# Fitting a nanobody to ribonuclease P protein component 1

How can a binder grip a surface where hydrophobic side chains and exposed backbone lie among long, flexible charged residues? It must cover the nonpolar parts while finding partners for the polar groups it shields from water. This site on ribonuclease P protein component 1, from Candidatus Woesearchaeota archaeon, poses that problem. Every structure and binding effect described here is computed rather than measured.

Target sequence: MEKNVDILRGEFIGKQVKALNKGTEGKIIDESKNSFLIRTKNNMKKRLLKQNALFELKLKSGNALIDGNSILMKPEDRIKIRKPAQRVPKI

Starting nanobody: QVQLVESGGGSVQAGGSLRLSCAASGTTLSSATVGWFRQAPGKEREGVAALDAALNIMYYADSVKGRFTVSLDNAKNTVYLQMNSLKPEDTALYYCAATRRNIEDPFKPEEYDYWGQGTQVTVSA

In silico complex, binder last:
């Protein structure tokens, strides 16, 4: 089971997504470095580009809004994402 | 010493708006996960929104989706909760919380290491 906070390291195929800045939504059926392929309610396939997009992913207990620029990578590379190194606070 | 200080609470009529602030010292929120929680009298504390600033992921509970927005002002090291279209059921003591650890559920209080004192929000019908 994928964990909510590690959503970026999990499988997106099968999840419901909405591109908020474009109003397009559907079920993710494939993912590439630069895009999702989704199936809409009308059973049409549409390509959603990740760059400069804001995606809403439905979770069990709420929603996650993901900056598409943060996932502009192949799925196999996305699974390896770690949080950026913590900056040491200046004194 | 990490400190989180909430502000911006108050009383409003239903349909109104408030913006809560969570100012941090002793840690940098741009590399943290910040959660907003609320607790009404007689109820358990519940998560309503969260921001993973490093990965730019925002989380919203179903009860506040579309009405609340979380954001970060990096220059002020402050996270905001903009609350619009407020309802009487939003009445609660609101807390911000923060952690630098990876967490499993942004809405679970036990995942967070640092907590503010809380700010009261009261929404009258």
């Amino acid at each position: 089971m994928e964990k909510n906070v590690d959503i970026l390291r999990g499988e997106f195929i099968g999840k419901q997504v909405k591109a908020l800045n474009k109003g397009t939504e559907g079920k993710i059926i494939d993912e590439s470095k630069n895009s999702f392929l989704i199936r809409t309610k009308n059973n049409m396939k549409k390509r959603l580009l990740k760059q400069n997009a804001l995606f809403e992913l439905k979770l069990k207990s709420g929603n996650a809004l993901i900056d598409g620029n943060s996932i502009l990578m192949k799925p196999e590379d996305r699974i390896k994402i770690r949080k950026p190194a913590q900056r040491v606070p200046k004194i | 010493q990490v400190q989180l200080v909430e502000s911006g609470g108050g009383s409003v009529q239903a349909g109104g708006s408030l913006r809560l602030s969570c100012a941090a010292s002793g840690t940098t929120l741009s590399s943290a996960t910040v959660g907003w929680f609320r607790q009404a009298p007689g109820k358990e504390r519940e998560g309503v929104a969260a921001l993973d600033a490093a990965l730019n992921i925002m989380y919203y509970a179903d009860s506040v989706k579309g009405r609340f927005t979380v954001s970060l002002d990096n220059a002020k090291n402050t996270v905001y909760l903009q609350m619009n279209s407020l309802k009487p059921e939003d009445t609660a003591l609101y807390y911000c919380a923060a952690t630098r650890r990876n967490i499993e559920d942004p809405f679970k209080p036990e995942e967070y290491d640092y907590w503010g004192q809380g700010t009261q929000v009261t929404v009258s019908a």

Numbering runs sequentially along each chain, without an antibody scheme. Residues belong to the nanobody unless labelled as the target's.

Initially, M58 in CDR2 and framework Y60 pair backbone to backbone with target strand residues L65 and N63. T33 in CDR1 and D52 in CDR2 engage target K83, while CDR3 reaches the target's N-terminal segment. This design is the first running best, and mutations carry forward only when a mutant outranks the running best.

## 1. M58->F + R101->E + D105->N

This mutant ranks worse. In the running best, M58 rests against target L65, while in CDR3, R101 grazes target K83 and D105 grazes target N4 and V5. The mutant has no reliable modelled placement, so its contacts cannot explain the decline.

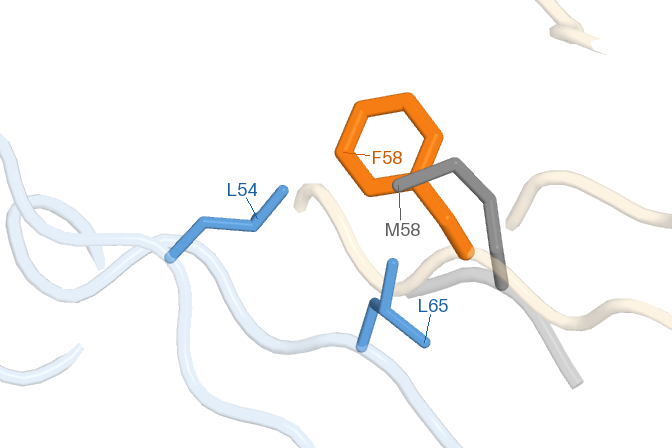
M58->F near target L54 and L65, with the old side chain gray, the new one orange and target residues blue. In every panel, a dashed line is a polar contact in that particular model; some don't hold up in repeat predictions, and the text doesn't count them.

## 2. D105->E + F107->R

The calculation disfavors this pair. Both CDR3 residues have only marginal contacts beforehand, D105 with target N4 and V5, and F107 with target S61. The mutant's position is uncertain. A longer acid or the loss of an aromatic ring might disturb the loop's shape.

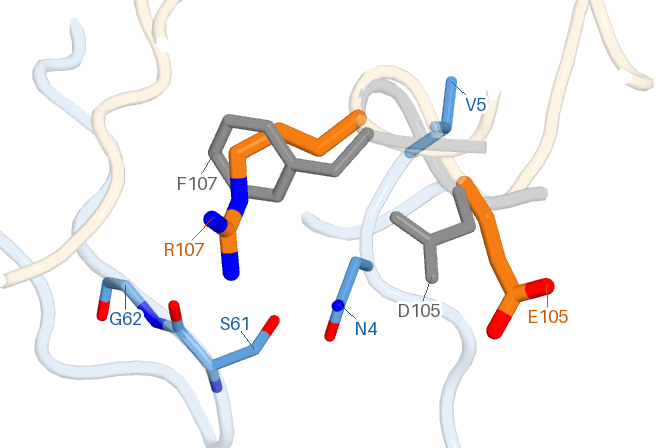
D105->E + F107->R laid onto the earlier design's pose, near target N4, V5, S61 and G62.

## 3. D52->G + N102->D

The ranking is essentially unchanged. Glycine removes the D52 salt bridge to target K83, and the T33 hydrogen bond to that lysine also disappears. In CDR3, D102 keeps the packing against target K83 and adds a salt bridge to target R9, which may offset the losses.

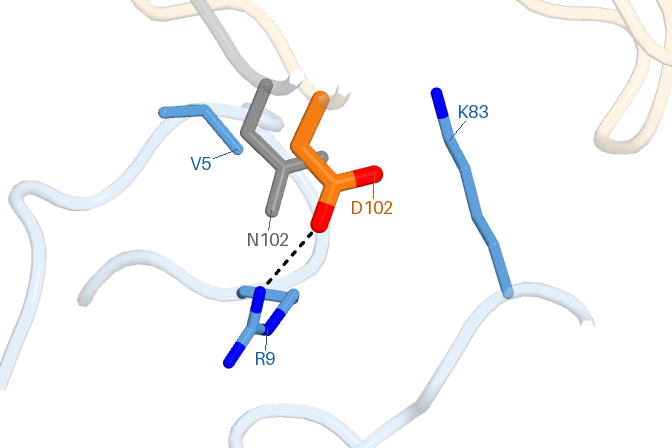
N102->D with target V5, R9 and K83.

## 4. M58->K + D105->E

These mutations are predicted to impair binding. Lysine brings a charge to where methionine covers hydrophobic target L65, and glutamate lengthens the acid near target N4 and V5. No dependable complex emerges to show which matters.

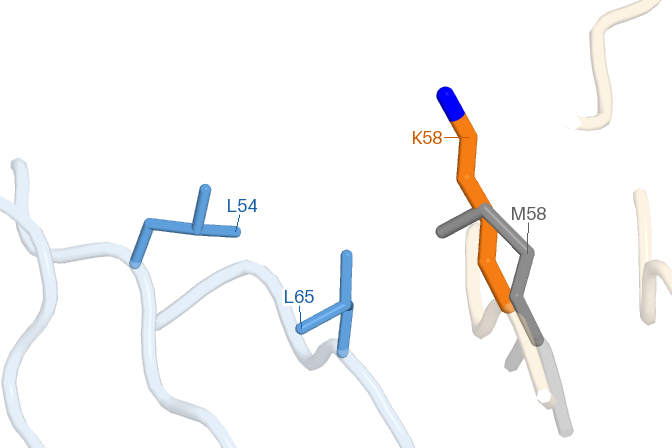
M58->K beside target L54 and L65.

## 5. M58->W + F107->T

This mutant ranks about level with the running best. W58 keeps the backbone bond and packing with target L65 and extends to target D67, while T107 has no lasting contact. As the nanobody shifts, N56 gains a backbone bond with target D67 and D52 loses its salt bridge. Position 58 apparently has room for a large ring.

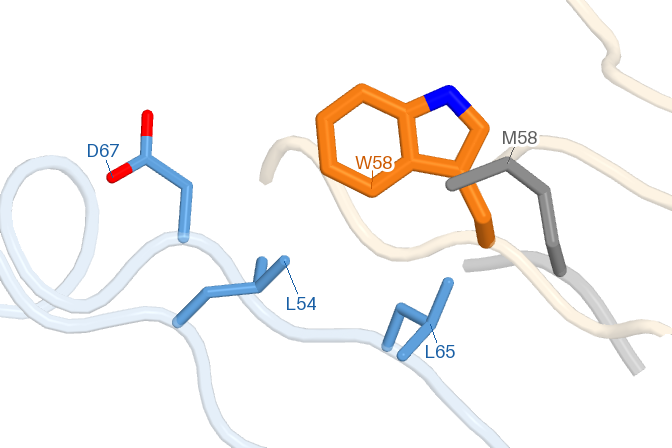
M58->W with target L54, L65 and D67.

## 6. T28->R + Y59->E

The result is a poorer predicted binder. T28 in CDR1 has no persistent contact, but Y59 in CDR2 lies against target L59 and A64. Putting an acid on that nonpolar patch is a plausible cause, although the mutant cannot be placed reliably and R28 may contribute.

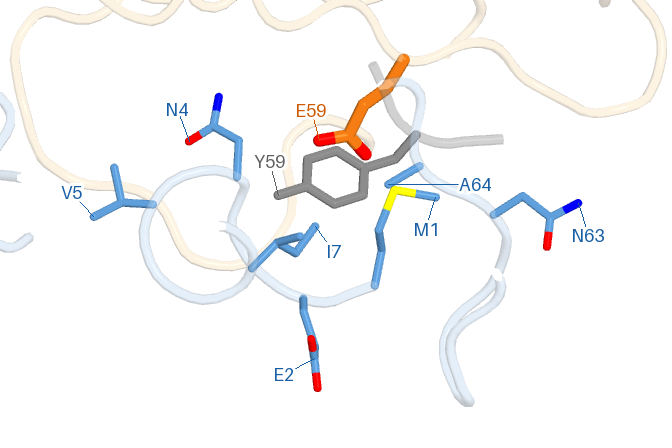
Y59->E with target residues including I7, N63 and A64.

## 7. A32->S + M58->K + E110->S

This combination ranks better and becomes the running best. K58 retains the backbone bond to target L65 but gives up methionine's packing. Positions 32 in CDR1 and 110 in CDR3 make no stable contact before or after. Elsewhere, D62 gains a backbone bond with target S61 and R101 settles against target Q86, while T33 and D52 lose their bonds to target K83.

M58->K also occurs in disfavored mutant 4, so the accompanying mutations evidently matter.

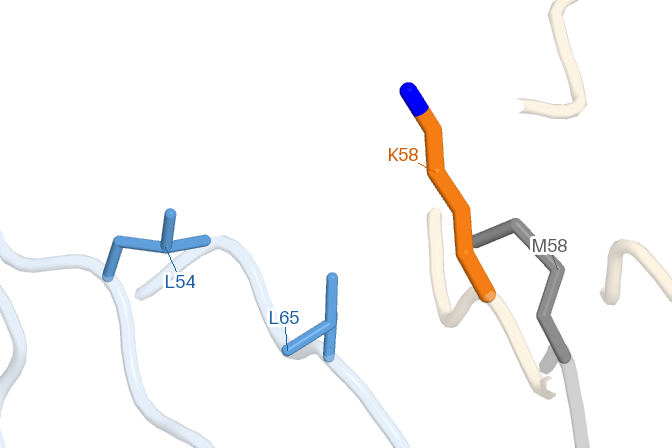
M58->K alongside target L54 and L65.

## 8. L55->F + I103->A + E104->F

Predicted binding stays about the same. In CDR2, L55 lies against target M73 and R78, whereas F55, in a shifted complex, meets target L8, I81 and K83 and hydrogen-bonds through its backbone to target S70. Positions 103 and 104, disengaged in the running best, approach the target: A103 lightly, and F104 by packing against target N4 and pairing with the backbone of target D6. The T33 and D52 bonds to target K83 return, yet these added contacts bring no net advantage.

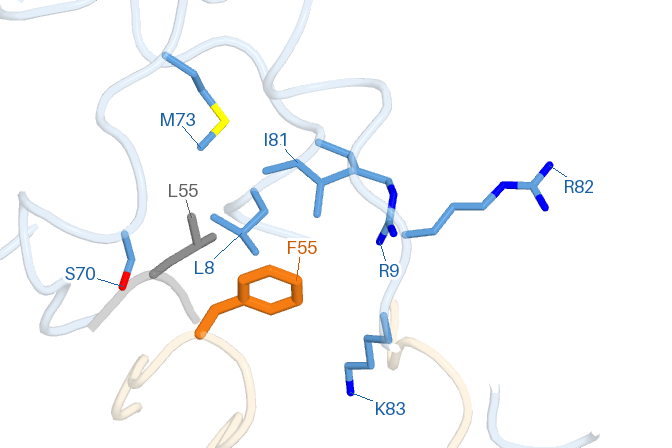
L55->F with target residues including L8, S70, M73, I81 and K83.

## 9. T33->I + D113->L

The calculation strongly favors this mutant, which becomes the running best. Where T33 has no lasting contact, I33 packs against target R82. Arginine has a hydrocarbon stem that an aliphatic side chain can cover, which may explain the gain. However, L113 also removes a CDR3 charge and a faint contact with target Q86, so the credit belongs to the pair.

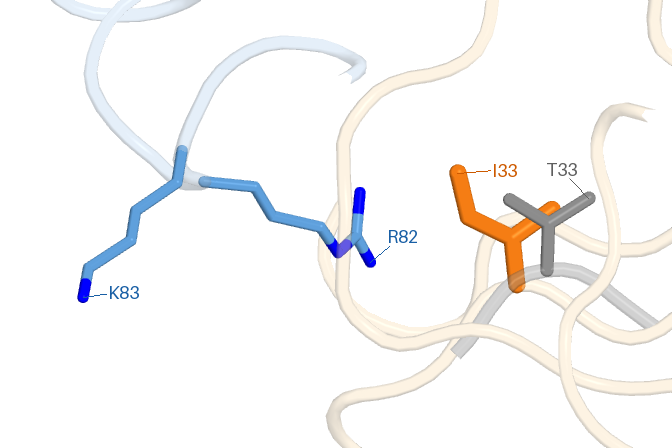
T33->I beside target R82 and K83.

## 10. I33->W + R101->Y

This mutant ranks far worse. In the running best, I33 covers target R82, while R101 lies against target K83 and Q86 and hydrogen-bonds to the backbone of target P84. Rigid aromatic rings may fit this target loop poorly, but there is no trustworthy placement to confirm it.

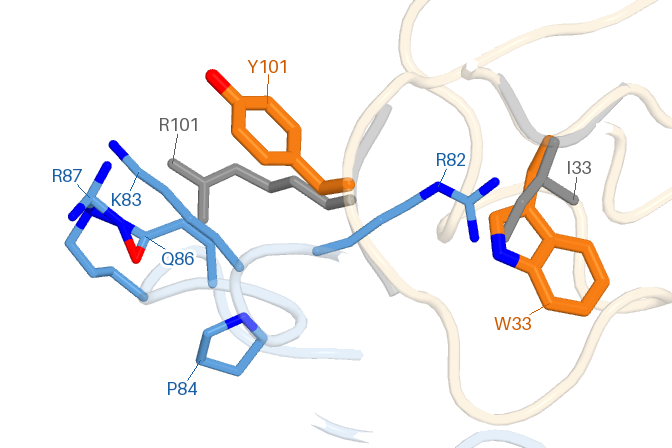
I33->W + R101->Y laid onto the earlier design's pose, near target R82, K83, P84, Q86 and R87.

## 11. Y59->P + R101->K

These mutations are predicted to impair binding severely, and the new contacts are uncertain. Proline removes the ring covering target L59 and A64 and could distort the neighboring backbone pairing. Lysine preserves the charge of R101 but lacks its branched hydrogen-bonding head. Either change could be costly.

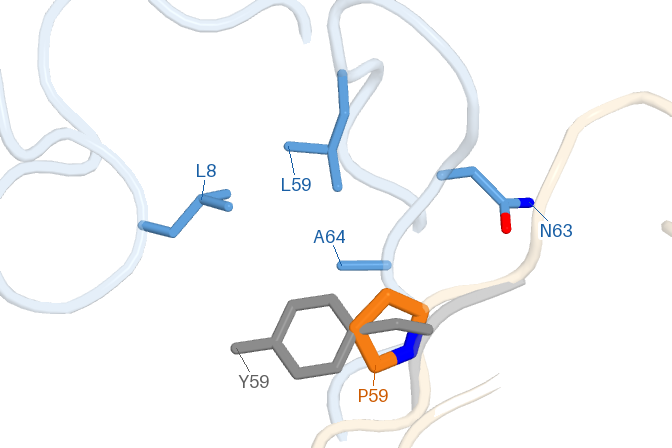
Y59->P laid onto the earlier design's pose, with target L8, L59, N63 and A64.

## 12. N102->R + F107->Y

The calculation shows no clear preference. R102 gives up asparagine's hydrogen bonds to the backbone of target I79 and R82, packs against target I79 and P84, and keeps the backbone pairing with target K83. Y107 rests on target S61 and bonds to the backbone of target N63, possibly compensating.

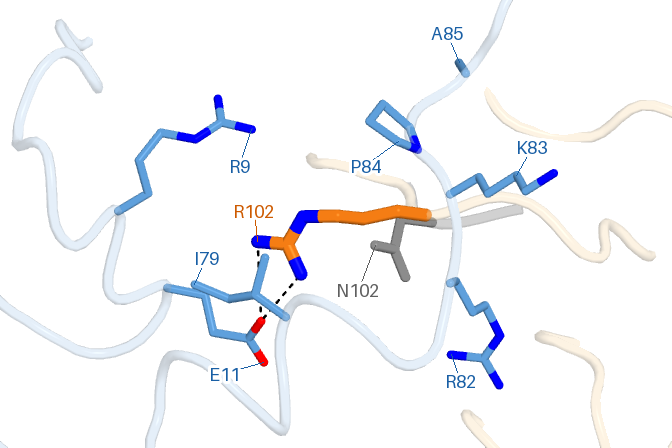
N102->R with target residues including I79, R82, K83 and P84.

## 13. R100->K + E104->R

This mutant is a better predicted binder, and both mutations carry forward. E104 has no stable partner, whereas R104 forms a salt bridge with target D6. Position 100 stays peripheral, near target R82. Matching the target's acid is the likelier explanation, though neither mutation is tested alone.

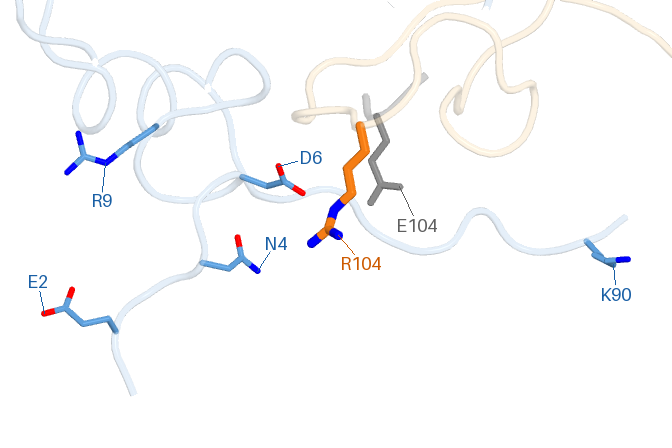
E104->R with target E2, N4, D6, R9 and K90.

## 14. S32->Y + I33->E + K58->I

The calculation strongly disfavors this combination. The nanobody adopts a different pose, and Y32 lacks the backbone hydrogen bond that S32 now makes to target R82. E33 trades packing on that arginine for a salt bridge to target K83 and a hydrogen bond to target N4. I58 keeps its backbone bond and packs against target L65. The new contacts seemingly cannot replace the hold on target R82.

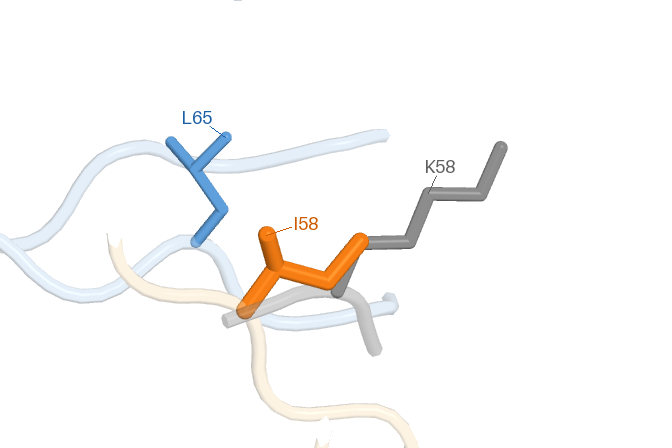
K58->I beside target L65.

## 15. S32->I + I103->V

This mutant ranks about the same. I32 preserves the hydrogen bond to target R82, as is reasonable for a bond made by the backbone. V103 just brushes target A85, where I103 has no steady partner. The S31 bond to target R82 and the L55 contact with target I71 disappear without evident net cost.

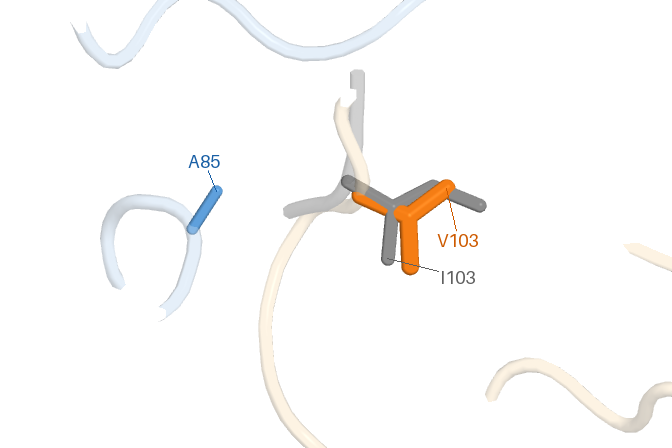
I103->V near target A85.

## 16. Y59->F + Y112->H

This pair gives a far poorer predicted binder. F59 still covers target L59 and A64 and adds target I7 and L8, while H112 in CDR3 loses tyrosine's slight contact with target V88. Elsewhere, CDR3 gains contacts with target V5 and L8, but R101 loses its bond to target P84 and its packing against target Q86. This redistribution may explain the decline better than the modest local changes do.

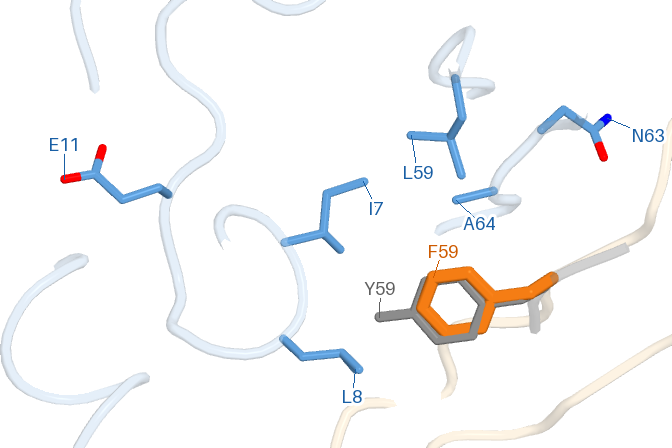
Y59->F with target I7, L8, E11, L59, N63 and A64.

## What this target wants from a binder

The overall best is mutant 13, which ranks far better than the start and has a confidently predicted interface. It carries A32->S + T33->I + M58->K + R100->K + E104->R + E110->S + D113->L.

Final sequence: QVQLVESGGGSVQAGGSLRLSCAASGTTLSSSIVGWFRQAPGKEREGVAALDAALNIKYYADSVKGRFTVSLDNAKNTVYLQMNSLKPEDTALYYCAATKRNIRDPFKPSEYLYWGQGTQVTVSA

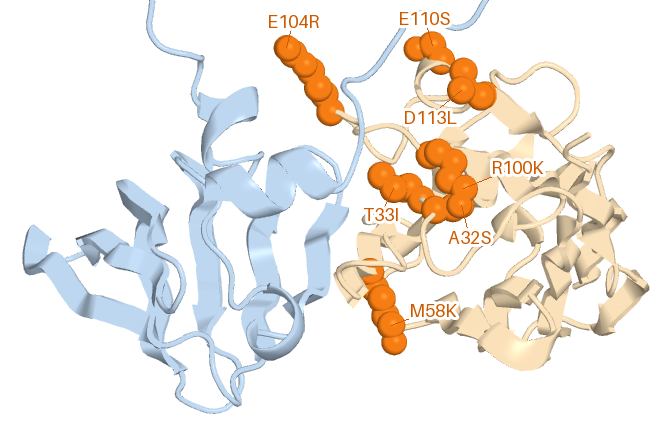
The final complex, with the target pale blue, the binder pale orange and side chains that differ from the start as orange spheres.

The predictions favor holding both the target's strand and its R82 loop. Along the strand, positions 58 and 60 supply backbone bonds, with some side-chain freedom at 58. Tyrosine at 59 covers target L59 and A64, and K65 pairs with target E56. Nearby, hydrophobic L55 and I57 cover target I71, M73 and I66.

At the loop, the favored design surrounds target R82 with aliphatic I33, acidic D52 and the CDR1 backbone. R101 and N102 hydrogen-bond to the loop's backbone, and a positive side chain at 104 reaches target D6.

The calculation disfavors every mutant that replaces Y59, R101 or D105, even conservatively, and those with tryptophan or glutamate at 33. Each of these mutations comes with others, so they are changes to treat warily rather than proven individual faults. The predictions also caution against adding contacts at the expense of the hold on the target's R82 loop.